# An antibody Fv against an archaeal DUF424 protein

A glutamine on one of the target's β-strands is a meeting point for the two antibody chains: in the starting design, VH hydrogen-bonds to its side chain and VL to its backbone. The target is a DUF424 domain-containing protein from unclassified archaea, and the sequence shown may be one domain of it.

Target: MHGLRRQVPHKNMIFSKTHKSGNELLLSACDSSLIGSKLTNGEGGVIEVSENFYGNTETTPEQLLILIRSATIVNLLGQETIKAAAENKICTPENIITIQGVPHAQIFRIF

Starting design: VH: EVQLQQSGPELVKPGASVKVSCKASGYTFTFYAEYWVKQNHGESLEWIAYINSANGFSFYNQKFQGKATVTLDKSSSTAFMHLNSLTSEDSAVYYCARFQGALMFWGQGTLVTVSA VL: QAVVTQESALTTSPGETVTLTCRSSTGAITTSHQLNWVQEKPDHLFSGLIGVTIRRNPGVPARFSGSLTGDKAVLTITGAQTEDEAIYFCALYYEQRYVFGGGTKLTVL

The predicted pose of the binder on its target:
Amino acid sequence: MHGLRRQVPHKNMIFSKTHKSGNELLLSACDSSLIGSKLTNGEGGVIEVSENFYGNTETTPEQLLILIRSATIVNLLGQETIKAAAENKICTPENIITIQGVPHAQIFRIF
Amino acid sequence: EVQLQQSGPELVKPGASVKVSCKASGYTFTFYAEYWVKQNHGESLEWIAYINSANGFSFYNQKFQGKATVTLDKSSSTAFMHLNSLTSEDSAVYYCARFQGALMFWGQGTLVTVSA
Amino acid sequence: QAVVTQESALTTSPGETVTLTCRSSTGAITTSHQLNWVQEKPDHLFSGLIGVTIRRNPGVPARFSGSLTGDKAVLTITGAQTEDEAIYFCALYYEQRYVFGGGTKLTVL
Repeated sequence: MHGLRRQVPHKNMIFSKTHKSGNELLLSACDSSLIGSKLTNGEGGVIEVSENFYGNTETTPEQLLILIRSATIVNLLGQETIKAAAENKICTPENIITIQGVPHAQIFRIF
Repeated sequence: EVQLQQSGPELVKPGASVKVSCKASGYTFTFYAEYWVKQNHGESLEWIAYINSANGFSFYNQKFQGKATVTLDKSSSTAFMHLNSLTSEDSAVYYCARFQGALMFWGQGTLVTVSA
Repeated sequence: QAVVTQESALTTSPGETVTLTCRSSTGAITTSHQLNWVQEKPDHLFSGLIGVTIRRNPGVPARFSGSLTGDKAVLTITGAQTEDEAIYFCALYYEQRYVFGGGTKLTVL
């Protein structure tokens, strides 16, 4: 019955995944609502927001910051994910671009 | 360490297209960023395009939109840049540069000469 | 749009310490700009020197060091050698891409 629906909360969760190769540790994170979405950068082609890359593990903002500390590369996609990182000075406005209204950043960490 | 080998020089006529390849060998990290760069007269560098293997996103310098197309074959660690509708202004040395983590590695360059 | 500015030319002598600078029109260069230094030797031979402001590429001699000073990024060559004669580019990470400086031609006499 679709005539009357309960309002779903507006907040997205953050999904994340850790990728290891040699001495590099990449943390990818995105808003859960973006998984499976198709984005274009205006250059042609469709880019799918892949669960294989961004994961399906619920990650709180606090957990995200812990994972970021050990990462050598951080790839962030989505409003809630970027907000969590920016509020903790993980990324700055000059690191952030917008793709179809979706904020994105990739950061290489200094140790 | 990463070593980048580009395809050989191209001599072509105006209006033609070229496809430059850039193959990585040695130790590679699966998630990298690939930049393509044009050097005019051995002087200034202009970035052309960027492709990120991590999420597949690509971005183009507005000057090269419609001129250049970059693609990536992750299984062979080879990137490609296609330049179309060539004119004498496109004659230059073209480089691939790849970030493996925080460090940049460069190919040897590919000379493209457009001559009538 | 960011404009990245470097000295056009510098001259030094073997054994001297030389500093090359890199400035951004957008303001102070910080670690968020993930500054890279690239060396171009004769015959258009490019190689990465330093990434993320301070990290040397494998095989780069310890005489090369990167830092931030005031609003700018600095490449220091401590005890320059004749083989260090080259053009040095800095690259600033901005909006998911690198913006290159015009390059500094270093002459070692």

All structures and binding effects here are inferred by computation, not observed. Numbering is sequential along each chain. Antibody residues are labelled VH or VL, and the rest belong to the target.

The glutamine is Gln106. Around it, CDR-H1 lies against His19, Glu24 and Leu26, CDR-H2 reaches Ile47, Phe53 and Ile99, and VL covers Glu94, Ile97 and Ile110. Each step makes one or more swaps in the incumbent, the best design so far, and is judged against it.

## CDR-H2 and CDR-L2

Step 1, VH F57K, is far less likely to bind than the starting design, by the model. VH Phe57, in CDR-H2, rests against Ile47 and Ile99. With lysine there, the complex cannot be placed reliably, so new contacts are unknown. A charged amine is plausibly a poor neighbour for these hydrocarbon side chains.

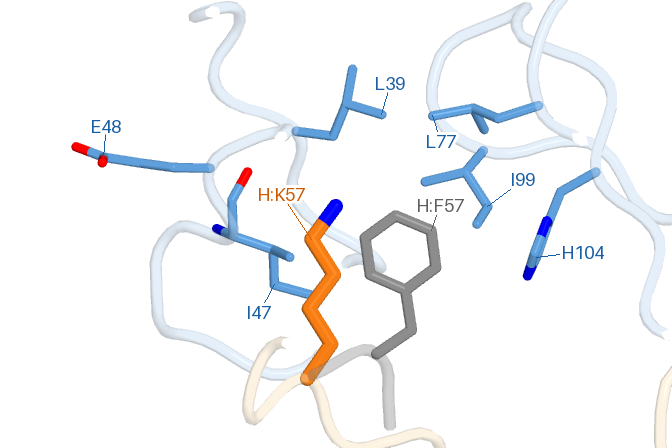
VH F57K laid onto the earlier pose near Ile47 and Ile99, with the old side chain gray, the new one orange and target residues blue. Only one of the repeated predictions is pictured each time, with dashes for its possible hydrogen bonds; the description keeps to bonds found in a majority of the models.

Step 2, VL R55Y in CDR-L2, is predicted to be harmful. The arginine only grazes Arg109, Ile110 and Phe111, whereas tyrosine settles against Ile110. Elsewhere, VH Asn55 loses Phe53 and VL Glu95 loses Ile97, which may outweigh that gain at the edge. The starting design remains the incumbent.

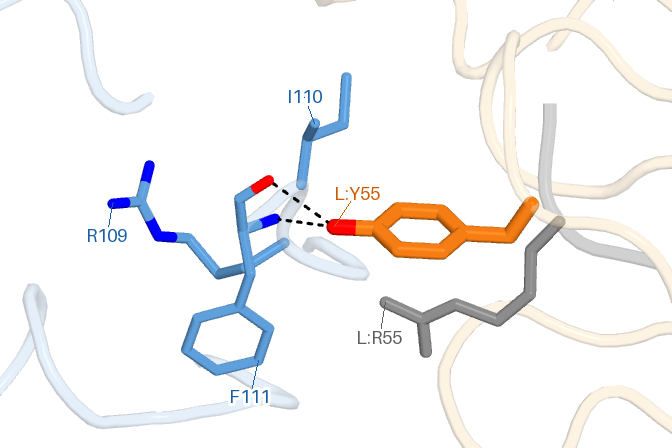
VL R55Y beside Arg109, Ile110 and Phe111.

## CDR-H1, CDR-H2 and the strands around Gln106

In step 3, VH F29S/N52Q scores above the incumbent and replaces it. In CDR-H1, VH Phe29 lay against Glu24, while serine only brushes Ser21 and Glu24. In CDR-H2, VH Asn52 hydrogen-bonded to Gln106, while glutamine makes faint contact with Asn75 and Gln106. VH Phe99 gains Phe108, and VH Asn55 loses its bond to His104. These contacts do not readily explain the improvement, and neither swap can be credited alone.

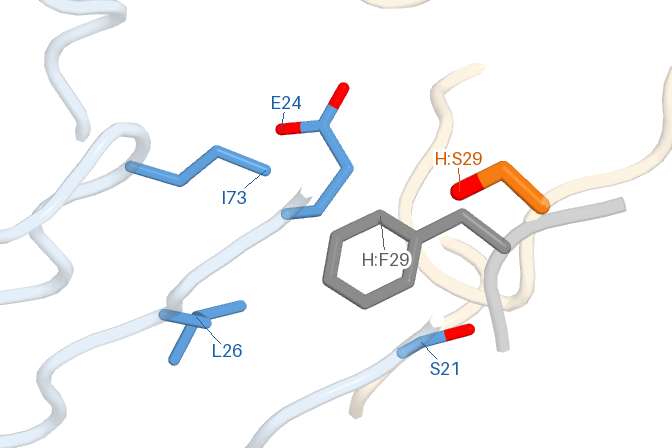
VH F29S near Ser21, Glu24, Leu26 and Ile73.

Step 4, VH A33N in CDR-H1, is predicted to be helpful and is carried forward. Alanine has no lasting contact, but asparagine hydrogen-bonds to Gln106 and lies against Phe108. VH Gln52 now bonds to Asn75 and His104 and leans on Gln106, although VH Phe57 lets go of Ile99. Amides both donate and accept hydrogen bonds, so the new one probably helps organize a network across these polar strand residues.

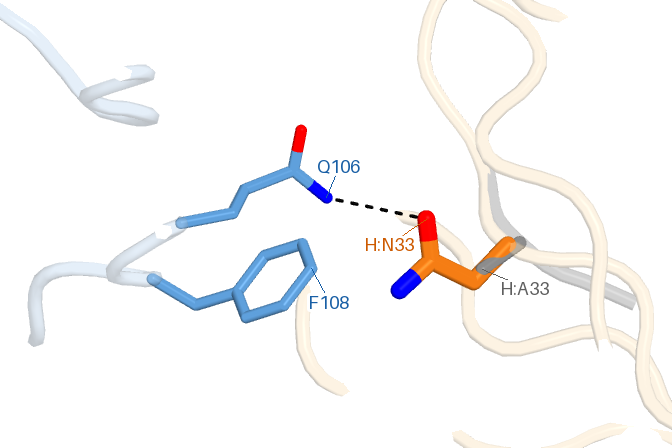
VH A33N with Gln106 and Phe108.

Step 5 tries VH F31I/Q52Y, which scores far below the incumbent. VH Phe31 spreads over His19, Lys20, Ser21, Glu24, Leu26 and Ile73, and isoleucine keeps only His19, Ser21 and Leu26. Tyrosine at VH 52 still touches Gln106 but lacks the bonds to Asn75 and His104. VH Phe59 also leaves Ile97 and Ile99. Lost coverage and lost hydrogen bonds could both contribute.

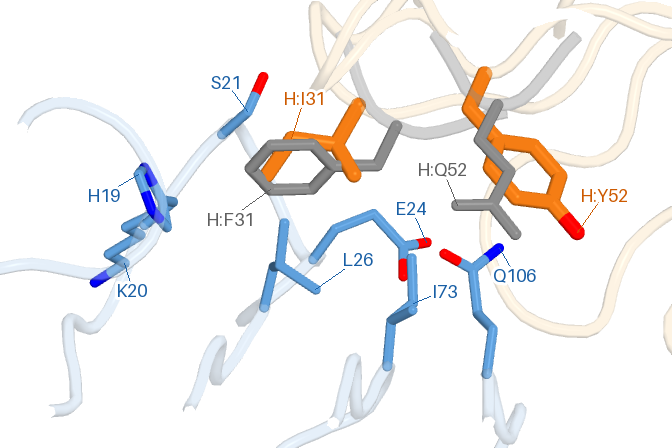
VH F31I/Q52Y among His19, Ser21, Leu26, Ile73 and Gln106.

Step 6, VH T30S/F31Y, is predicted to be harmless but no better, so the incumbent stays. Serine at VH 30 keeps the side-chain hydrogen bond to Ser21, though the backbone one goes. Tyrosine at VH 31 covers the same patch as phenylalanine, apart from Lys20. Retaining a hydroxyl and a flat ring seems enough here.

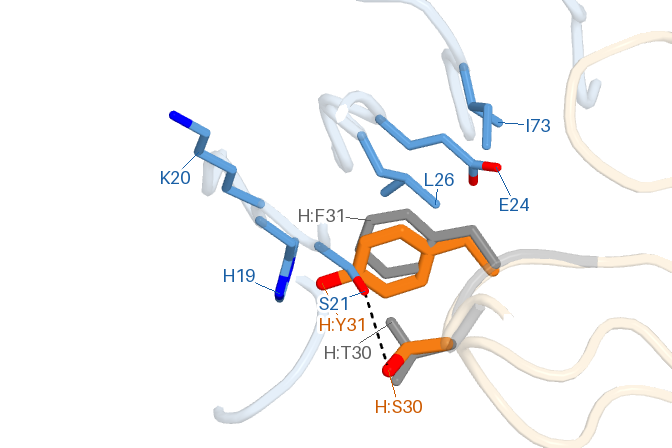
VH T30S/F31Y beside His19, Ser21, Glu24, Leu26 and Ile73.

## CDR-H2 and the isoleucine patch

With VH Q52Y/F57A, step 7 is less likely to bind, by the model. Tyrosine again gives up the bonds to Asn75 and His104. Alanine at VH 57 still touches Ile47, and VH Ser58 gains bonds to the backbone of Val46, but VH Phe59 loses Ile99 and VH Phe99 loses Phe108. The cost cannot be divided between the swaps.

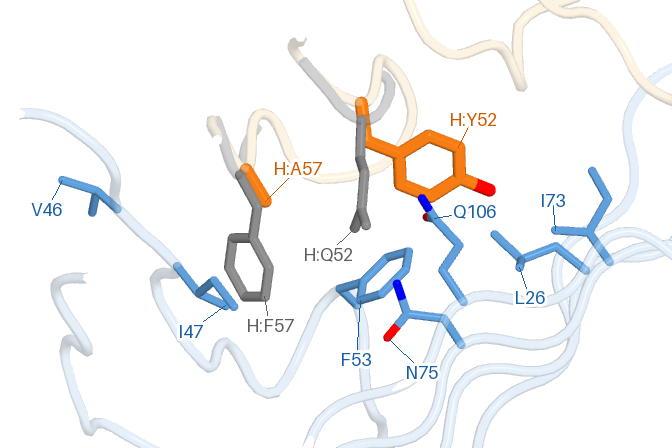
VH Q52Y/F57A near Ile47, Asn75 and Gln106.

Step 8, VH S29L/F57Y, is predicted to be very harmful. Leucine at VH 29 lies against Glu24, which serine scarcely reached. Tyrosine at VH 57 extends beyond Ile47 to Gly45, Ile97 and Ile99, and hydrogen-bonds to Asn41. Meanwhile VH Phe59 loses Ile99 and VH Phe99 loses Phe108. The tyrosine may be competing with its neighbour for the same surface, though the leucine could also be responsible. More contacts at the swapped positions need not mean a better design.

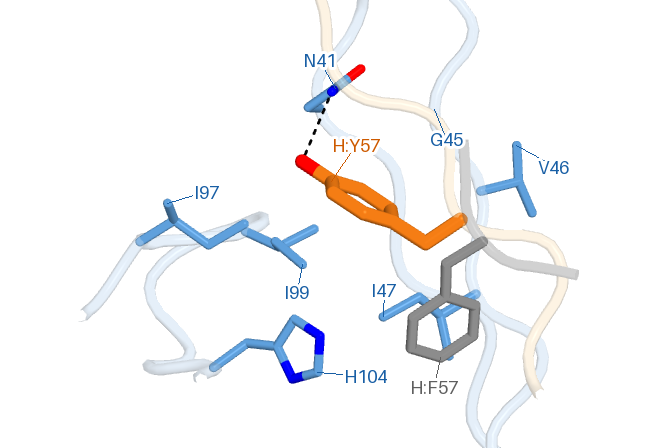
VH F57Y with Asn41, Gly45, Ile47, Ile97 and Ile99.

In step 9, VH F59K scores below the incumbent. This CDR-H2 phenylalanine sits against Ile97, Ile99 and His104, whereas lysine only skims Asn41 and Glu43. VH Tyr27 picks up contacts with Asn23, apparently without compensating. As a lone swap, this is good evidence that covering the isoleucines matters more than bringing a positive charge near Glu43.

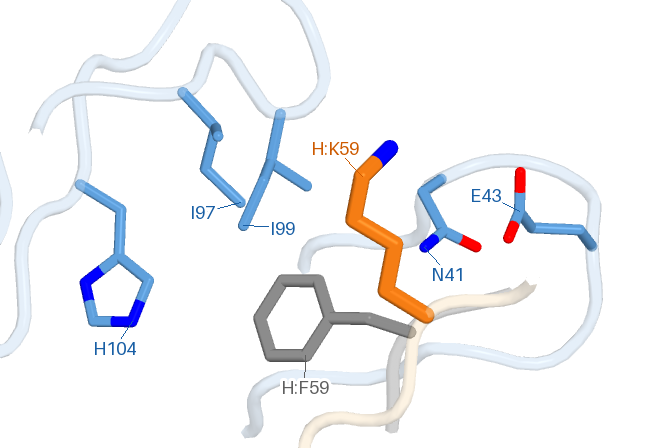
VH F59K near Asn41, Glu43, Ile97, Ile99 and His104.

Step 10 pairs VH F57V with VL T31S, and the design is less likely to bind, by the model. Valine touches Ile47 just as phenylalanine does, and neither residue at VL 31, in CDR-L1, holds a steady contact. The contacts leave the decline unexplained, although valine does offer less nonpolar surface to bury.

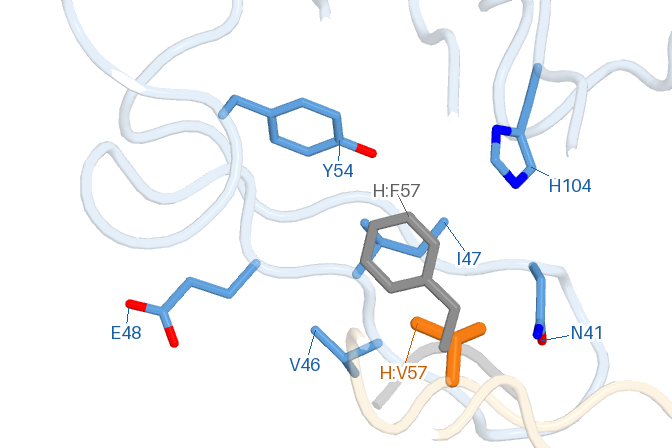
VH F57V near Val46, Ile47, Glu48 and Tyr54.

## From Asn75 and Phe53 to the flanking loops of the antibody

Step 11, VH Q52N with VL H33R, scores far below the incumbent. Asparagine at VH 52 bonds to Gln106 instead of Asn75 and His104, and VH Asn33 loses its own bond to Gln106. The shorter amide may be competing with VH Asn33 for that partner. In CDR-L1, VL His33 lay against Glu94, yet arginine finds no stable contact despite its complementary charge. Either change could account for the drop.

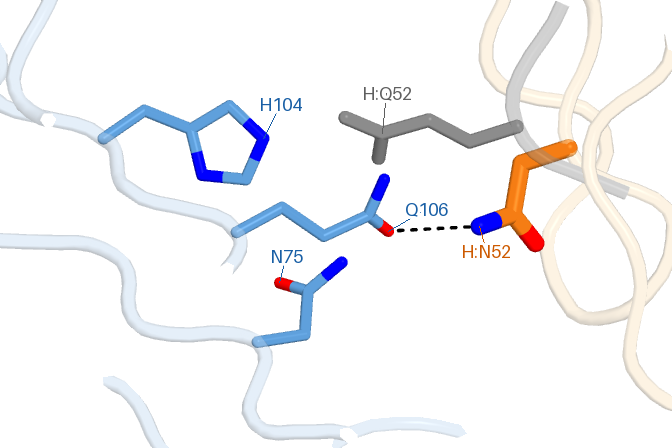
VH Q52N with Asn75, His104 and Gln106.

For step 12, VH F31P/F59I, the prediction is severe harm. Proline at VH 31 touches Leu26 and Phe53 but abandons the rest of the ring's patch, including His19 and Ile73. Isoleucine at VH 59 hardly reaches Ile97 and loses Ile99 and His104. Both replacements are nonpolar, which suggests that shape and reach matter as well as hydrophobicity.

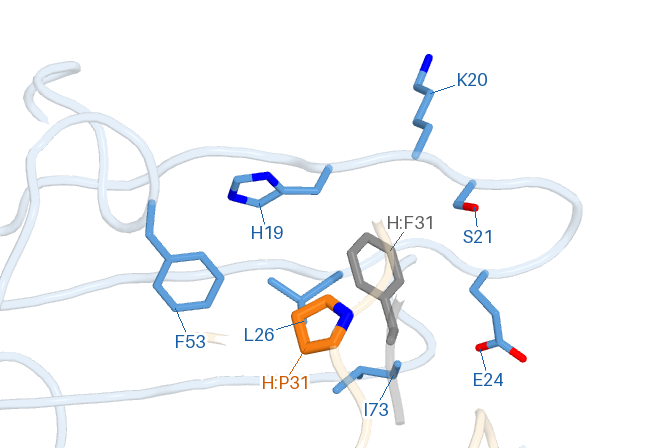
VH F31P near His19, Leu26, Phe53 and Ile73.

Step 13 makes VH A54L/N55D in CDR-H2 and is much less likely to bind, by the model. Both positions touch Phe53 before and after. The aspartate adds contact with Ile47 and a hydrogen bond to Asn75, while VH Gln52 loses Asn75 and its contact with Gln106. A carboxylate beside nonpolar residues may be costly to desolvate, and the larger leucine may crowd the loop.

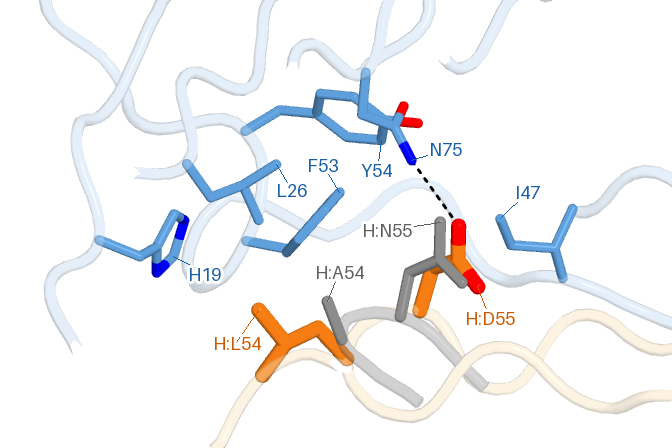
VH A54L/N55D beside Ile47, Phe53 and Asn75.

Step 14, VH Q52N/N55D, is predicted to be strongly harmful. Aspartate at VH 55 stays against Phe53 and again bonds to Asn75. Asparagine at VH 52 again trades Asn75 and His104 for a bond to Gln106, and VH Asn33 loses its bond there. VH Phe57 also takes over Ile97 and Ile99 from VH Phe59. The repeated pattern suggests that the amide network depends on glutamine's extra length, though neither swap is tested alone.

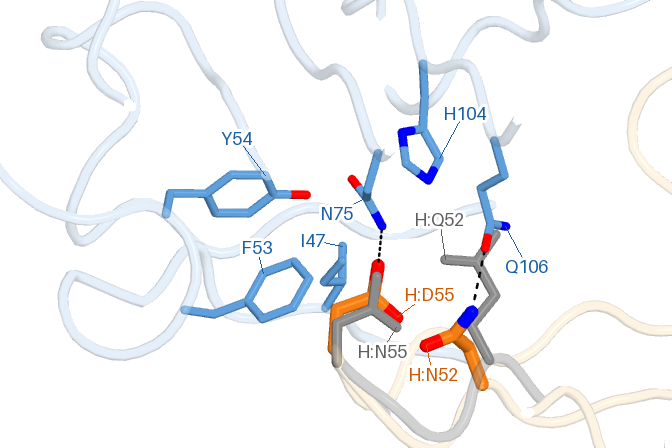
VH Q52N/N55D with Phe53, Asn75, His104 and Gln106.

## CDR-H3, CDR-L3 and the Glu94 helix

In step 15, VH Q100D with VL E95K is more likely to bind, by the model, and becomes the incumbent. VH 100, in CDR-H3, shifts from a glancing contact with Glu24 to one with Phe108. VL 95, in CDR-L3, keeps its backbone-to-backbone hydrogen bond with Glu94. Lysine may relieve repulsion between neighbouring glutamates, but no salt bridge appears and the swap is not isolated. Farther away, the backbones of VH Thr30 and VH Phe31 gain bonds to Glu24, and VH Phe57 gains Tyr54.

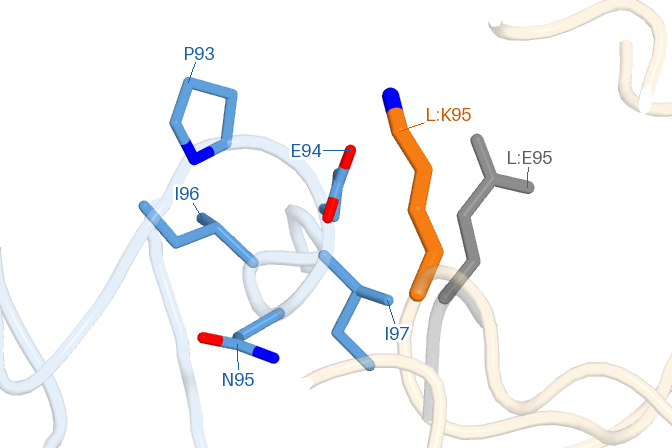
VL E95K beside Pro93, Glu94, Asn95 and Ile97.

Step 16, VH D100T with VL Q96S, scores about level with the incumbent, which is kept. Threonine, like aspartate, only grazes Phe108. In CDR-L3, VL Gln96 lies against Ile97 and Ala105 and bonds to the backbone of His104, whereas serine bonds to the backbones of Asn95 and Gln106. The new bonds may offset the lost contacts, and the charge at VH 100 looks dispensable.

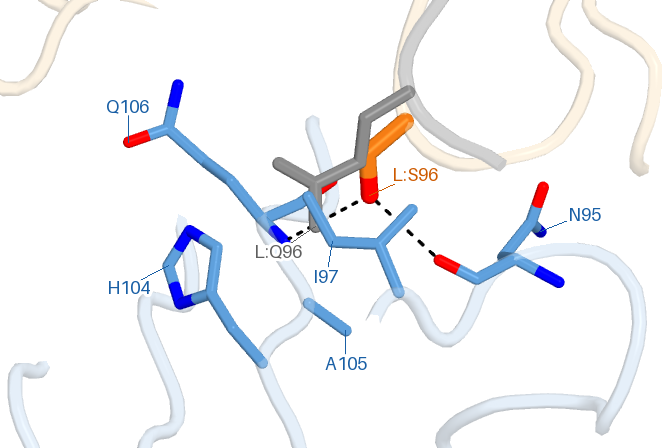
VL Q96S near Asn95, Ile97, His104, Ala105 and Gln106.

## The whole interface

The best design overall comes from step 15 and carries VH F29S/A33N/N52Q/Q100D and VL E95K. By the model, it is far more likely to bind than the starting design, and its interface is predicted with confidence.

Final design: VH: EVQLQQSGPELVKPGASVKVSCKASGYTSTFYNEYWVKQNHGESLEWIAYIQSANGFSFYNQKFQGKATVTLDKSSSTAFMHLNSLTSEDSAVYYCARFDGALMFWGQGTLVTVSA VL: QAVVTQESALTTSPGETVTLTCRSSTGAITTSHQLNWVQEKPDHLFSGLIGVTIRRNPGVPARFSGSLTGDKAVLTITGAQTEDEAIYFCALYYKQRYVFGGGTKLTVL

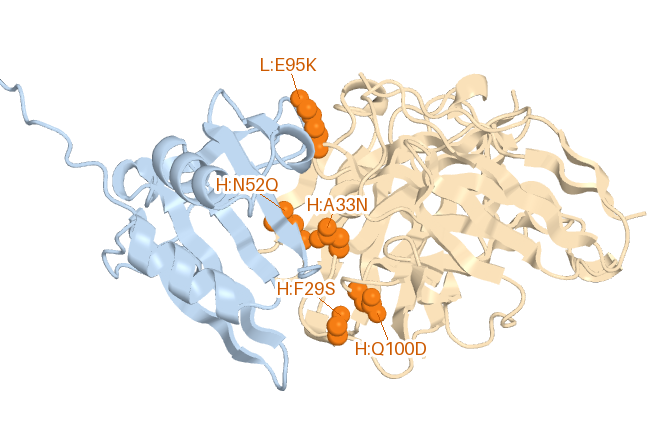
The final complex, with the target pale blue, the binder pale orange and side chains that differ from the start as orange spheres.

The predictions favor a polar centre flanked by aromatic rings. At the centre, they favor asparagine at VH 33 to bond with Gln106, and glutamine at VH 52 to reach Asn75 and His104. On the flanks, they favor phenylalanine or tyrosine at VH 31 over His19, Leu26 and Ile73, phenylalanine at VH 57 against Ile47, and phenylalanine at VH 59 over Ile97 and Ile99. A small hydroxyl side chain at VH 30 suits Ser21. Near Glu94, the preferred design has histidine at VL 33 and lysine at VL 95, while VL 96 and VH 100 appear more tolerant.

The clearest things to avoid, each tested alone, are lysine at VH 57 or VH 59 and tyrosine at VL 55. On weaker evidence from paired swaps, the predictions also disfavor replacing the rings with aliphatic residues, tyrosine at VH 57, asparagine or tyrosine at VH 52, and aspartate at VH 55. A new contact deserves particular suspicion when it displaces one that a neighbouring residue already makes.